# Design review: a nanobody against a putative pterin-4-alpha-carbinolamine dehydratase

The target is a bacterial putative pterin-4-alpha-carbinolamine dehydratase.

Target sequence: MEKLNQQEIQAKMTELDPSWIIFGKFLHRELLFKNFVEAFSFITAVALLAEKANHHPNWNNAYNKVVIALSTHDADGITTKDFDLAKAIDKTALKYV

Starting nanobody, numbered sequentially along the chain: EVQLVESGGGLVQAGGSLRLSCAASGFTSRILATTWYRQAPGKEREWVAAIDSDGYTAYADSVKGRFTISRDNSKNTVYLQMNSLKPEDTAVYYCNVRVRSGRLSTIQYWGQGTQVTVSS

Predicted structure:
Amino acid sequence: MEKLNQQEIQAKMTELDPSWIIFGKFLHRELLFKNFVEAFSFITAVALLAEKANHHPNWNNAYNKVVIALSTHDADGITTKDFDLAKAIDKTALKYV
Amino acid sequence: EVQLVESGGGLVQAGGSLRLSCAASGFTSRILATTWYRQAPGKEREWVAAIDSDGYTAYADSVKGRFTISRDNSKNTVYLQMNSLKPEDTAVYYCNVRVRSGRLSTIQYWGQGTQVTVSS
Repeated sequence: MEKLNQQEIQAKMTELDPSWIIFGKFLHRELLFKNFVEAFSFITAVALLAEKANHHPNWNNAYNKVVIALSTHDADGITTKDFDLAKAIDKTALKYV
Repeated sequence: EVQLVESGGGLVQAGGSLRLSCAASGFTSRILATTWYRQAPGKEREWVAAIDSDGYTAYADSVKGRFTISRDNSKNTVYLQMNSLKPEDTAVYYCNVRVRSGRLSTIQYWGQGTQVTVSS
């Protein structure tokens, strides 16, 4: 389990929604939904995907806002597991307007 | 009209200090993050330091402990304090601002860059 260097991360960022940013040792995205119900529905879907992958985000929610930060603790950085989950998150987000 | 203006670059000897400024104007959407990047001749652009809308900061390993990013909301300006400068820090430094363009999307804006040269 090996963290990616900055060049590898930058190259893989092109595979993600442009709204993802690199913030220290995290991939970071802020999403706004129409209301709390849609935000929580999104969170629930992502939680099930995270559990299936055995890889879980650091995240928070305030009303319609969801902030997601992905990192691999054991690697002290960003790994391919973070990118795989980010792609699943992007696919899930497409279901919302 | 959106503008990002970097300033504060220059020539400095190794061990010296510089403070870069990124002044933002004309933004109507919430700024989600401001990031300093740099690009040395013959190298790819790399991120250096970032500050988000909540004030959390992050640094590249190569500058941690030497550079400090900060924000003055009253002046809509982000600063990069660069201490203990090394020749390896020589680069054009770019300010990048990411703003929300929709509920699920963002766009980014770049400044024109400011040259930092650290002599032996």

All structures and binding outcomes here are computed predictions, not laboratory measurements.

## 1. T57I and A58S

In the binder's CDR2, Thr57 grazes target Phe23 and Ala58 rests against it. Checked in silico, T57I with A58S looks like a downgrade. The candidate has no reliable pose, and the pair alone cannot show which substitution is responsible.

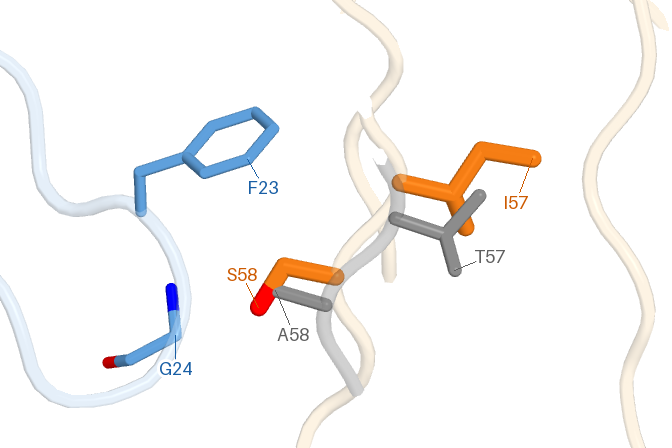
T57I and A58S beside target Phe23 and Gly24, with old side chains gray, new ones orange and target residues blue. The close-ups each come from a single predicted structure, whose polar contacts are dashed; a bond that most other predictions lack is treated as absent in the text.

## 2. L104Y

Leu104 in CDR3 nestles among target Leu31, Phe33, Tyr96 and Val97, with backbone hydrogen bonds to Ser19 and Arg29. Were the binder to take on L104Y, the predicted result would be a large loss of binding. No dependable pose emerges; tyrosine is probably too bulky or polar for this hydrophobic pocket.

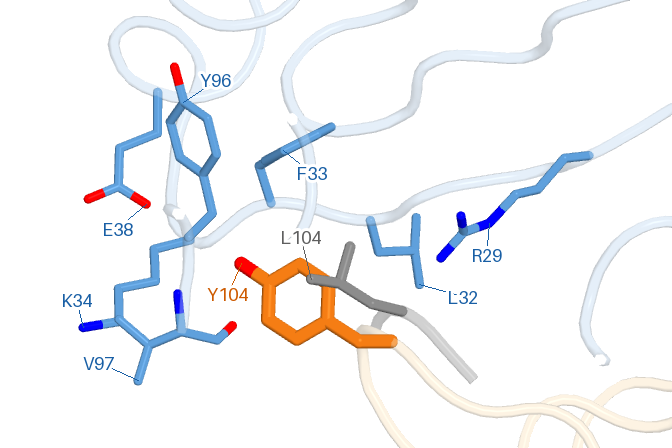
L104Y laid onto the earlier pose, near target Phe33, Tyr96 and Val97.

## 3. A58S

A58S alone adds a hydroxyl where binder Ala58 meets target Phe23. Its computed annotation is affinity-reducing. The binder cannot be placed with confidence, so serine is harmful even without T57I, perhaps because the ring prefers a nonpolar neighbor.

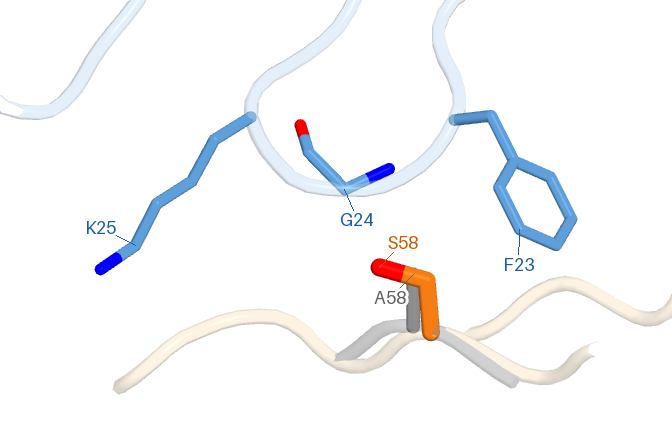
A58S beside target Phe23, Gly24 and Lys25.

## 4. Y56E and T106M

Binder Tyr56 lies against target Phe23, while Thr106 in CDR3 meets target Ser19 through packing and a backbone hydrogen bond. Y56E with T106M leaves the modelled hold looser than the baseline's. The pose is uncertain. A charge beside Phe23 is a plausible cost, but the methionine may also contribute.

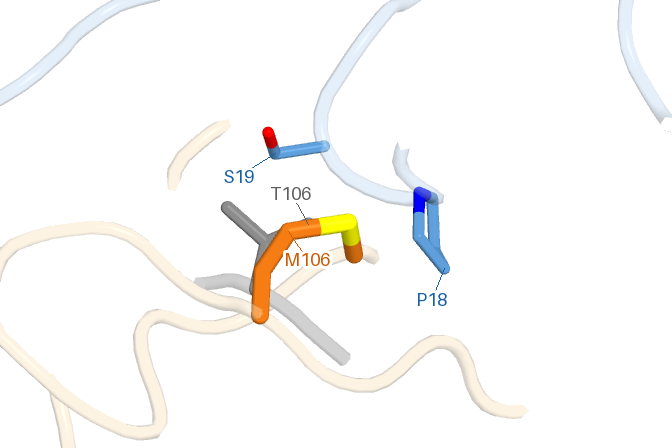
T106M beside target Pro18 and Ser19.

## 5. R100A

Arg100 in CDR3 forms a salt bridge with target Glu30 and leans on Glu30 and Leu32. In silico, R100A looks like a large upgrade, and it enters the baseline.

Ala100 makes no lasting contact, and binder Arg103 loses its backbone pairing with target Leu32 and its packing on Leu32 and Phe33. In exchange, binder Ala33 reaches target Ile21, and binder Asp52 packs against and hydrogen-bonds to target His28. Removing the long arginine may let CDR1 and CDR2 seat better, outweighing the salt bridge.

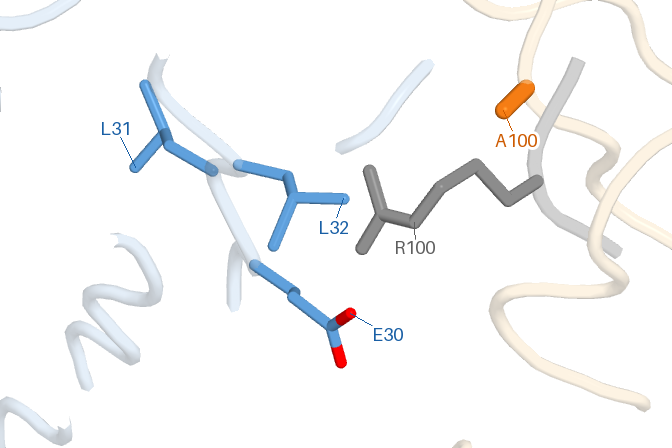
R100A beside target Glu30, Leu31 and Leu32.

## 6. D52Y

Asp52 in CDR2 sits against target Phe23 and His28, hydrogen-bonding to the latter. With D52Y, the binder would be expected to lose much of its binding. No credible pose is found, suggesting that another ring does not fit here.

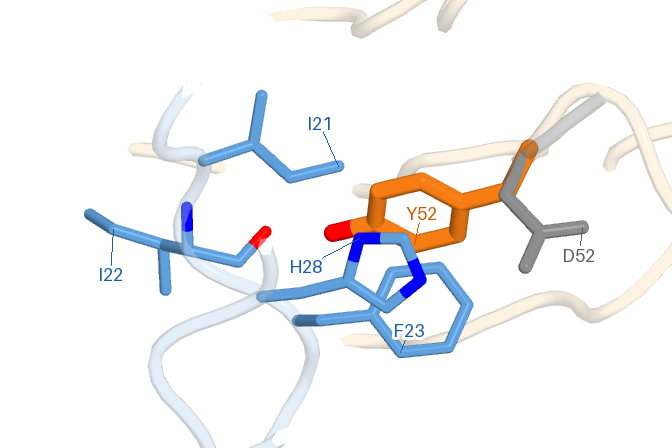
D52Y laid onto the earlier pose, near target Phe23 and His28.

## 7. Y56H

Tyr56 in CDR2 contacts target Phe23. The predicted annotation for Y56H is affinity-enhancing, and it joins R100A in the baseline. His56 keeps the contact, while target Val97 passes from binder Leu104 to Arg103. A smaller ring may suit Phe23 better, though the contacts do not establish why.

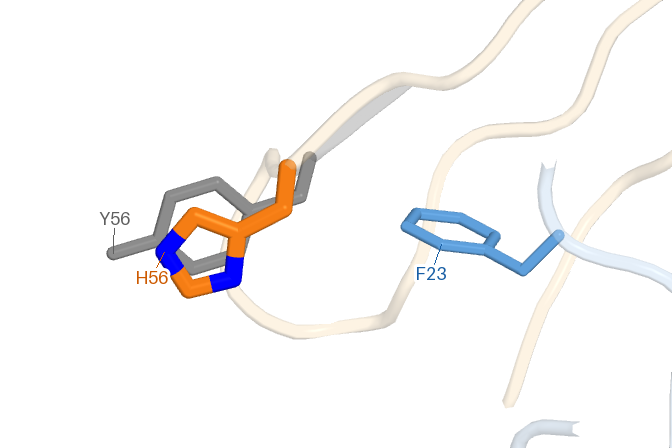
Y56H beside target Phe23.

## 8. D52Q

D52Q lengthens and neutralizes binder Asp52, the partner of target Phe23 and His28. It leaves the computed hold far looser than the baseline's.

Gln52 keeps the packing and the His28 hydrogen bond, but its neighbors suffer: Ser53 loses a hydrogen bond to target Glu30, and Asp54 a salt bridge to target Lys65. Some CDR3 contacts also rearrange. Together with D52Y, this suggests that the short aspartate keeps CDR2 aligned with its polar partners.

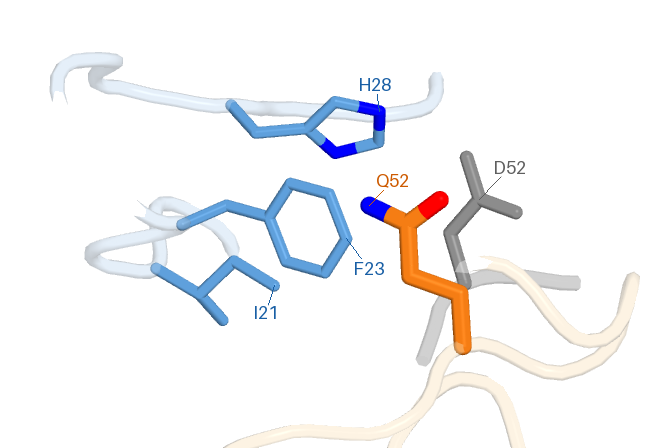
D52Q beside target Ile21, Phe23 and His28.

## 9. I51F and L104P

Ile51 in CDR2 only brushes target Phe23, while binder Leu104 now contacts target Leu31, Leu32, Phe33, Ala93 and Tyr96. Checked computationally, I51F with L104P looks like a major downgrade.

Phe51 has no stable contact. Pro104 touches target Leu31, Ala93 and Val97 but misses the aromatic residues, and binder Arg103 moves onto target Leu32, Phe33 and Lys34. Proline probably underfills the pocket, although its effect cannot be separated from that of I51F.

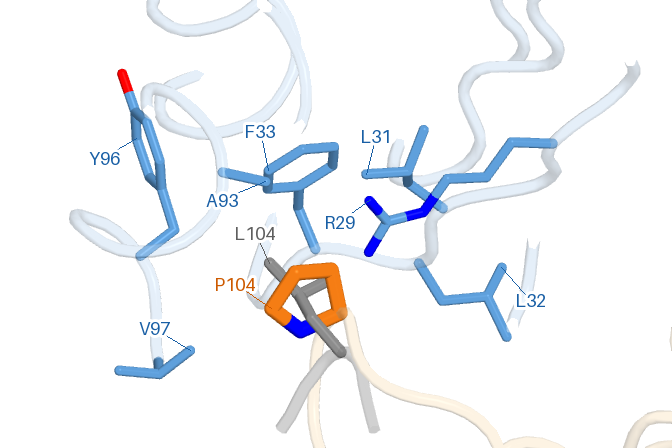
L104P among target Leu31, Phe33, Ala93, Tyr96 and Val97.

## 10. R30K and L32V

In CDR1, Arg30 forms a salt bridge with target Glu30, touches target Leu32 and lies near the like-charged Lys65; binder Leu32 skims Glu30. Adopting R30K and L32V would leave predicted binding about the same, so the baseline stands.

Lys30 preserves the bridge, Val32 packs against target Glu30, and binder Thr106 trades contact with target Pro18 for hydrogen bonds to Ser19. Either positive side chain seems able to serve Glu30.

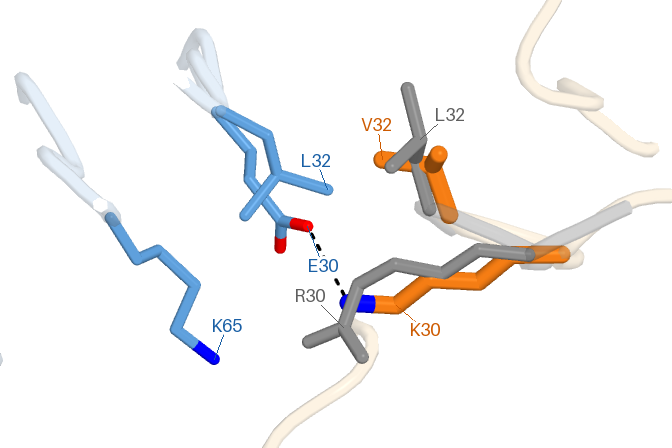
R30K and L32V beside target Glu30, Leu32 and Lys65.

## 11. R30H and Q108W

Binder Arg30 pairs with target Glu30, and Gln108 in CDR3 just reaches target Pro18. R30H with Q108W is annotated as affinity-reducing in the model.

Trp108 settles against Pro18, but His30 has no steady partner, and binder Arg98 loses its hydrogen bond to the target's Trp20 backbone. Binder Ser53 gains hydrogen bonds, apparently too little compensation. The missing salt bridge is a likely cost, though neither substitution is isolated.

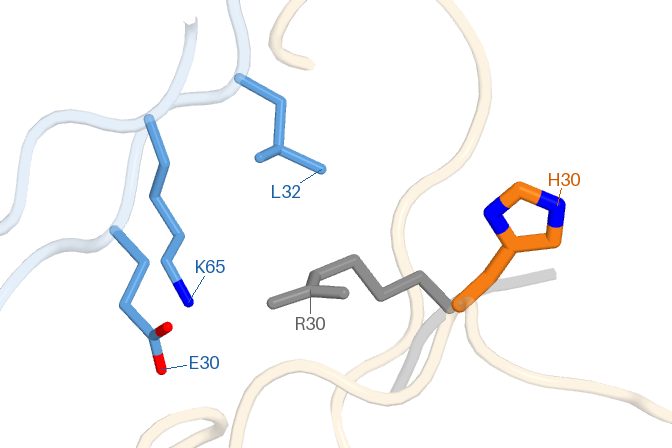
R30H near target Glu30, Leu32 and Lys65.

## 12. H56W and R98W

Binder His56 rests on target Phe23. Arg98 in CDR3 hydrogen-bonds to the target backbone at Pro18 and Trp20 and touches Ser19 and Ile21. H56W with R98W leaves the predicted grip looser.

The pose shifts: Trp56 lands on target Asn58, Trp59 and Ala69, Trp98 keeps only Ile21, and framework contacts with target Gln6, Gln7 and Gln10 are lost. Tryptophan probably cannot reproduce arginine's hydrogen bonds, and either large ring could displace the binder.

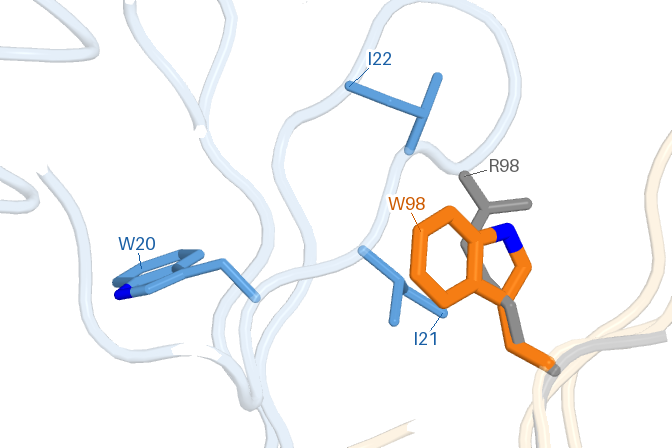
R98W near target Trp20, Ile21 and Ile22, with the old binder laid onto the new pose.

## 13. D54E

Asp54 in CDR2 forms a salt bridge with target Lys65. Checked in silico, D54E looks like a large downgrade. Glu54 keeps the bridge, and framework Glu44 loses contact with target Gln7. The extra length may disturb the fit, but the contacts do not explain so large a drop.

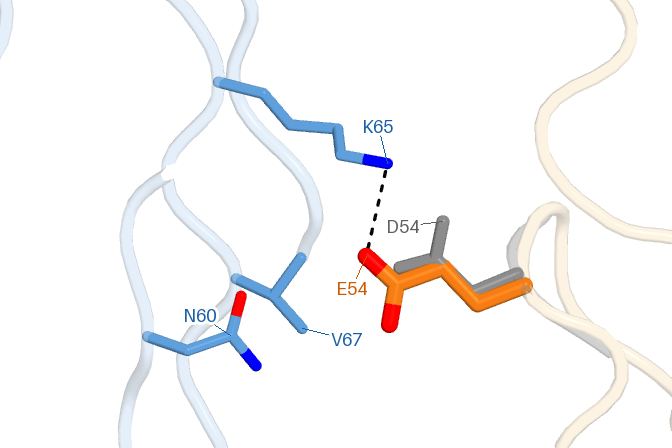
D54E beside target Asn60, Lys65 and Val67.

## 14. D52Y

D52Y again replaces the binder aspartate beside target Phe23 and His28, now in a baseline carrying His56. The expected result would be a severe loss of binding. The pose is once more unresolved, so the smaller residue at position 56 apparently makes no room for tyrosine.

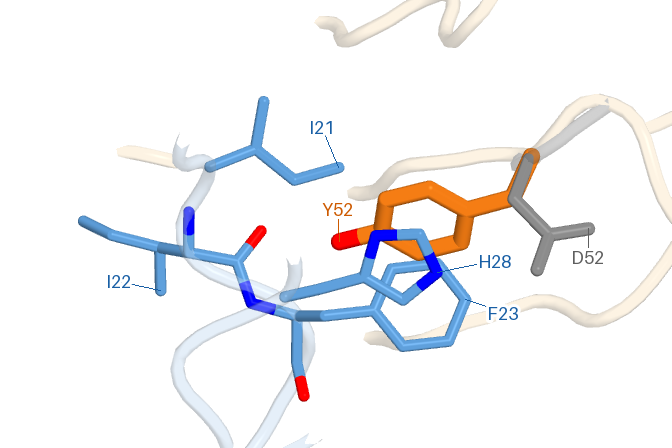
D52Y overlaid on the earlier pose, near target Ile21, Phe23 and His28.

## 15. Q108R

Binder Gln108 has only marginal contact with target Pro18. The computed annotation for Q108R is strongly affinity-reducing. Arg108 remains just as peripheral, and binder Arg103 lets go of target Val97. These small differences leave the penalty unexplained.

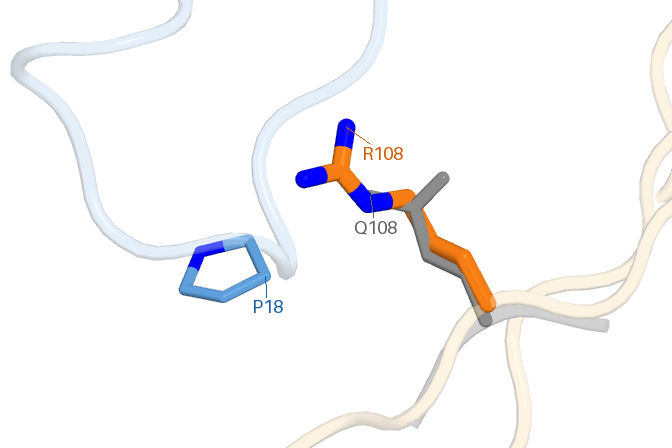
Q108R near target Pro18.

## 16. T28I

Thr28 in CDR1 has no consistent contact with the target. T28I leaves the modelled hold tighter than the baseline's and is carried forward. Ile28 also stays off the target, so contacts do not explain the gain; an effect on loop shape is possible.

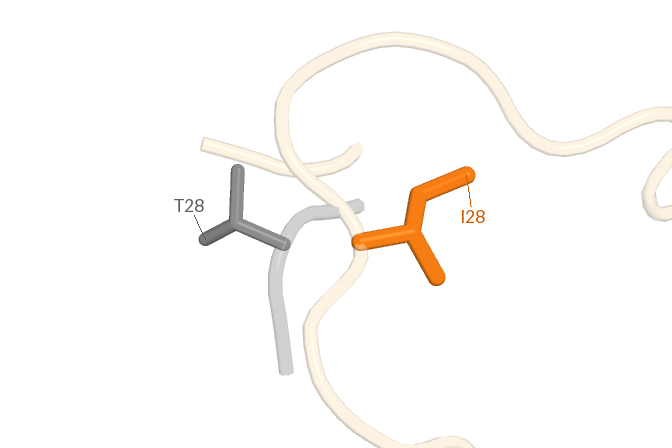
T28I, with no target residue close enough to be drawn.

## 17. S105T

Ser105 in CDR3 has no steady target partner. In silico, S105T looks like a wash and is not kept. Thr105 finds no partner either, so its added methyl group presumably matters little.

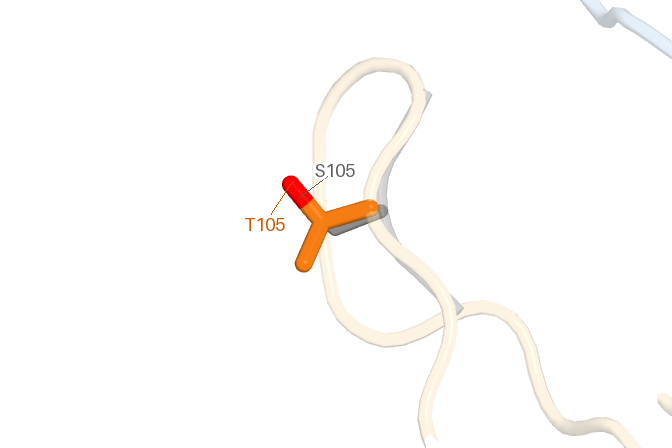
S105T, with no target residue near enough to appear.

## 18. G102R and T106A

In CDR3, Gly102 makes no lasting contact, while Thr106 lies against target Pro18 and Ser19. Were the binder to take on G102R and T106A, predicted binding would improve, and both are kept.

Arg102 has no stable partner, and Ala106 retains Ser19. Binder Leu104 loses target Ala93 but regains its backbone hydrogen bond to Arg29, and binder Ser105 gains a hydrogen bond to target Asp17. The loop may settle more favorably, but neither substitution can be credited alone.

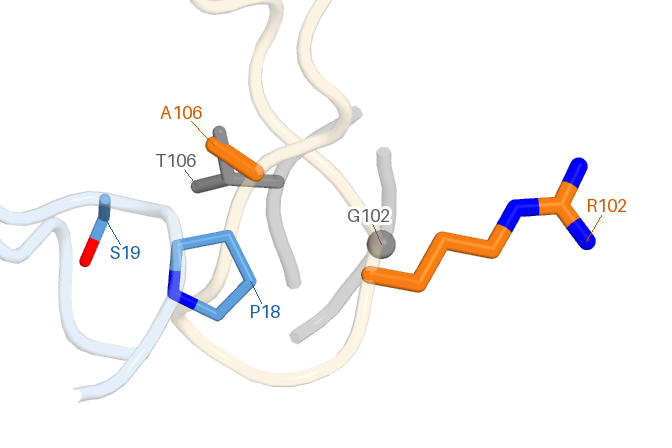
G102R and T106A, shown with target Pro18 and Ser19.

## The resulting design

The best design carries T28I, Y56H, R100A, G102R and T106A. It is predicted to bind far better than the starting nanobody, with a confidently modelled interface.

Final sequence: EVQLVESGGGLVQAGGSLRLSCAASGFISRILATTWYRQAPGKEREWVAAIDSDGHTAYADSVKGRFTISRDNSKNTVYLQMNSLKPEDTAVYYCNVRVASRRLSAIQYWGQGTQVTVSS

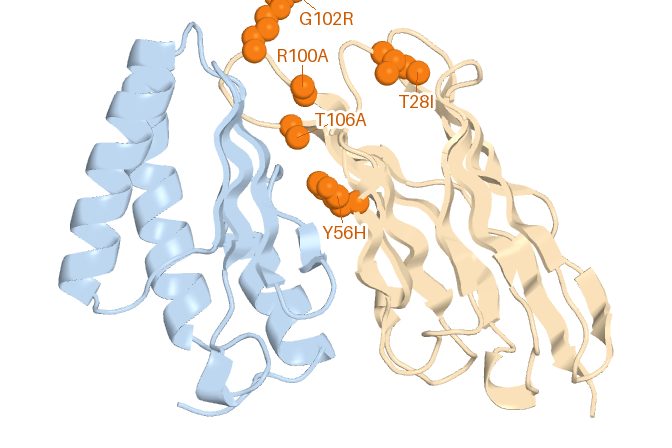
The final complex, with the target pale blue, the binder pale orange and side chains that differ from the start as orange spheres.

## What this target wants

Around target Phe23, the predictions favor a compact CDR2: Ala50 and Ala58 against the ring, with histidine preferred to tyrosine at 56. They favor short acids at binder positions 52 and 54, facing target His28 and Lys65, with Ser53 between them hydrogen-bonding to target Glu30. Arginine or lysine at binder position 30 also appears to suit Glu30.

In CDR3, they favor Leu104 in the pocket formed by target Leu31, Phe33 and Tyr96, Arg98 against the target backbone at Pro18 and Trp20, and alanine over arginine at 100. Ile28 and the Arg102–Ala106 pair seem to help indirectly. Framework Glu44, Arg45 and Trp47 engage target Gln7, Gln10 and Gln6 respectively, with Trp47 also covering Ile22 to Gly24, but alternatives there are untested.

The predictions disfavor serine at binder position 58, longer side chains at 52 and 54, tyrosine and possibly proline at 104, arginine at 108, and paired tryptophans at 56 and 98. Even a conservative substitution that keeps its own hydrogen bond or salt bridge can cost much predicted affinity, so side-chain length deserves as much care as charge.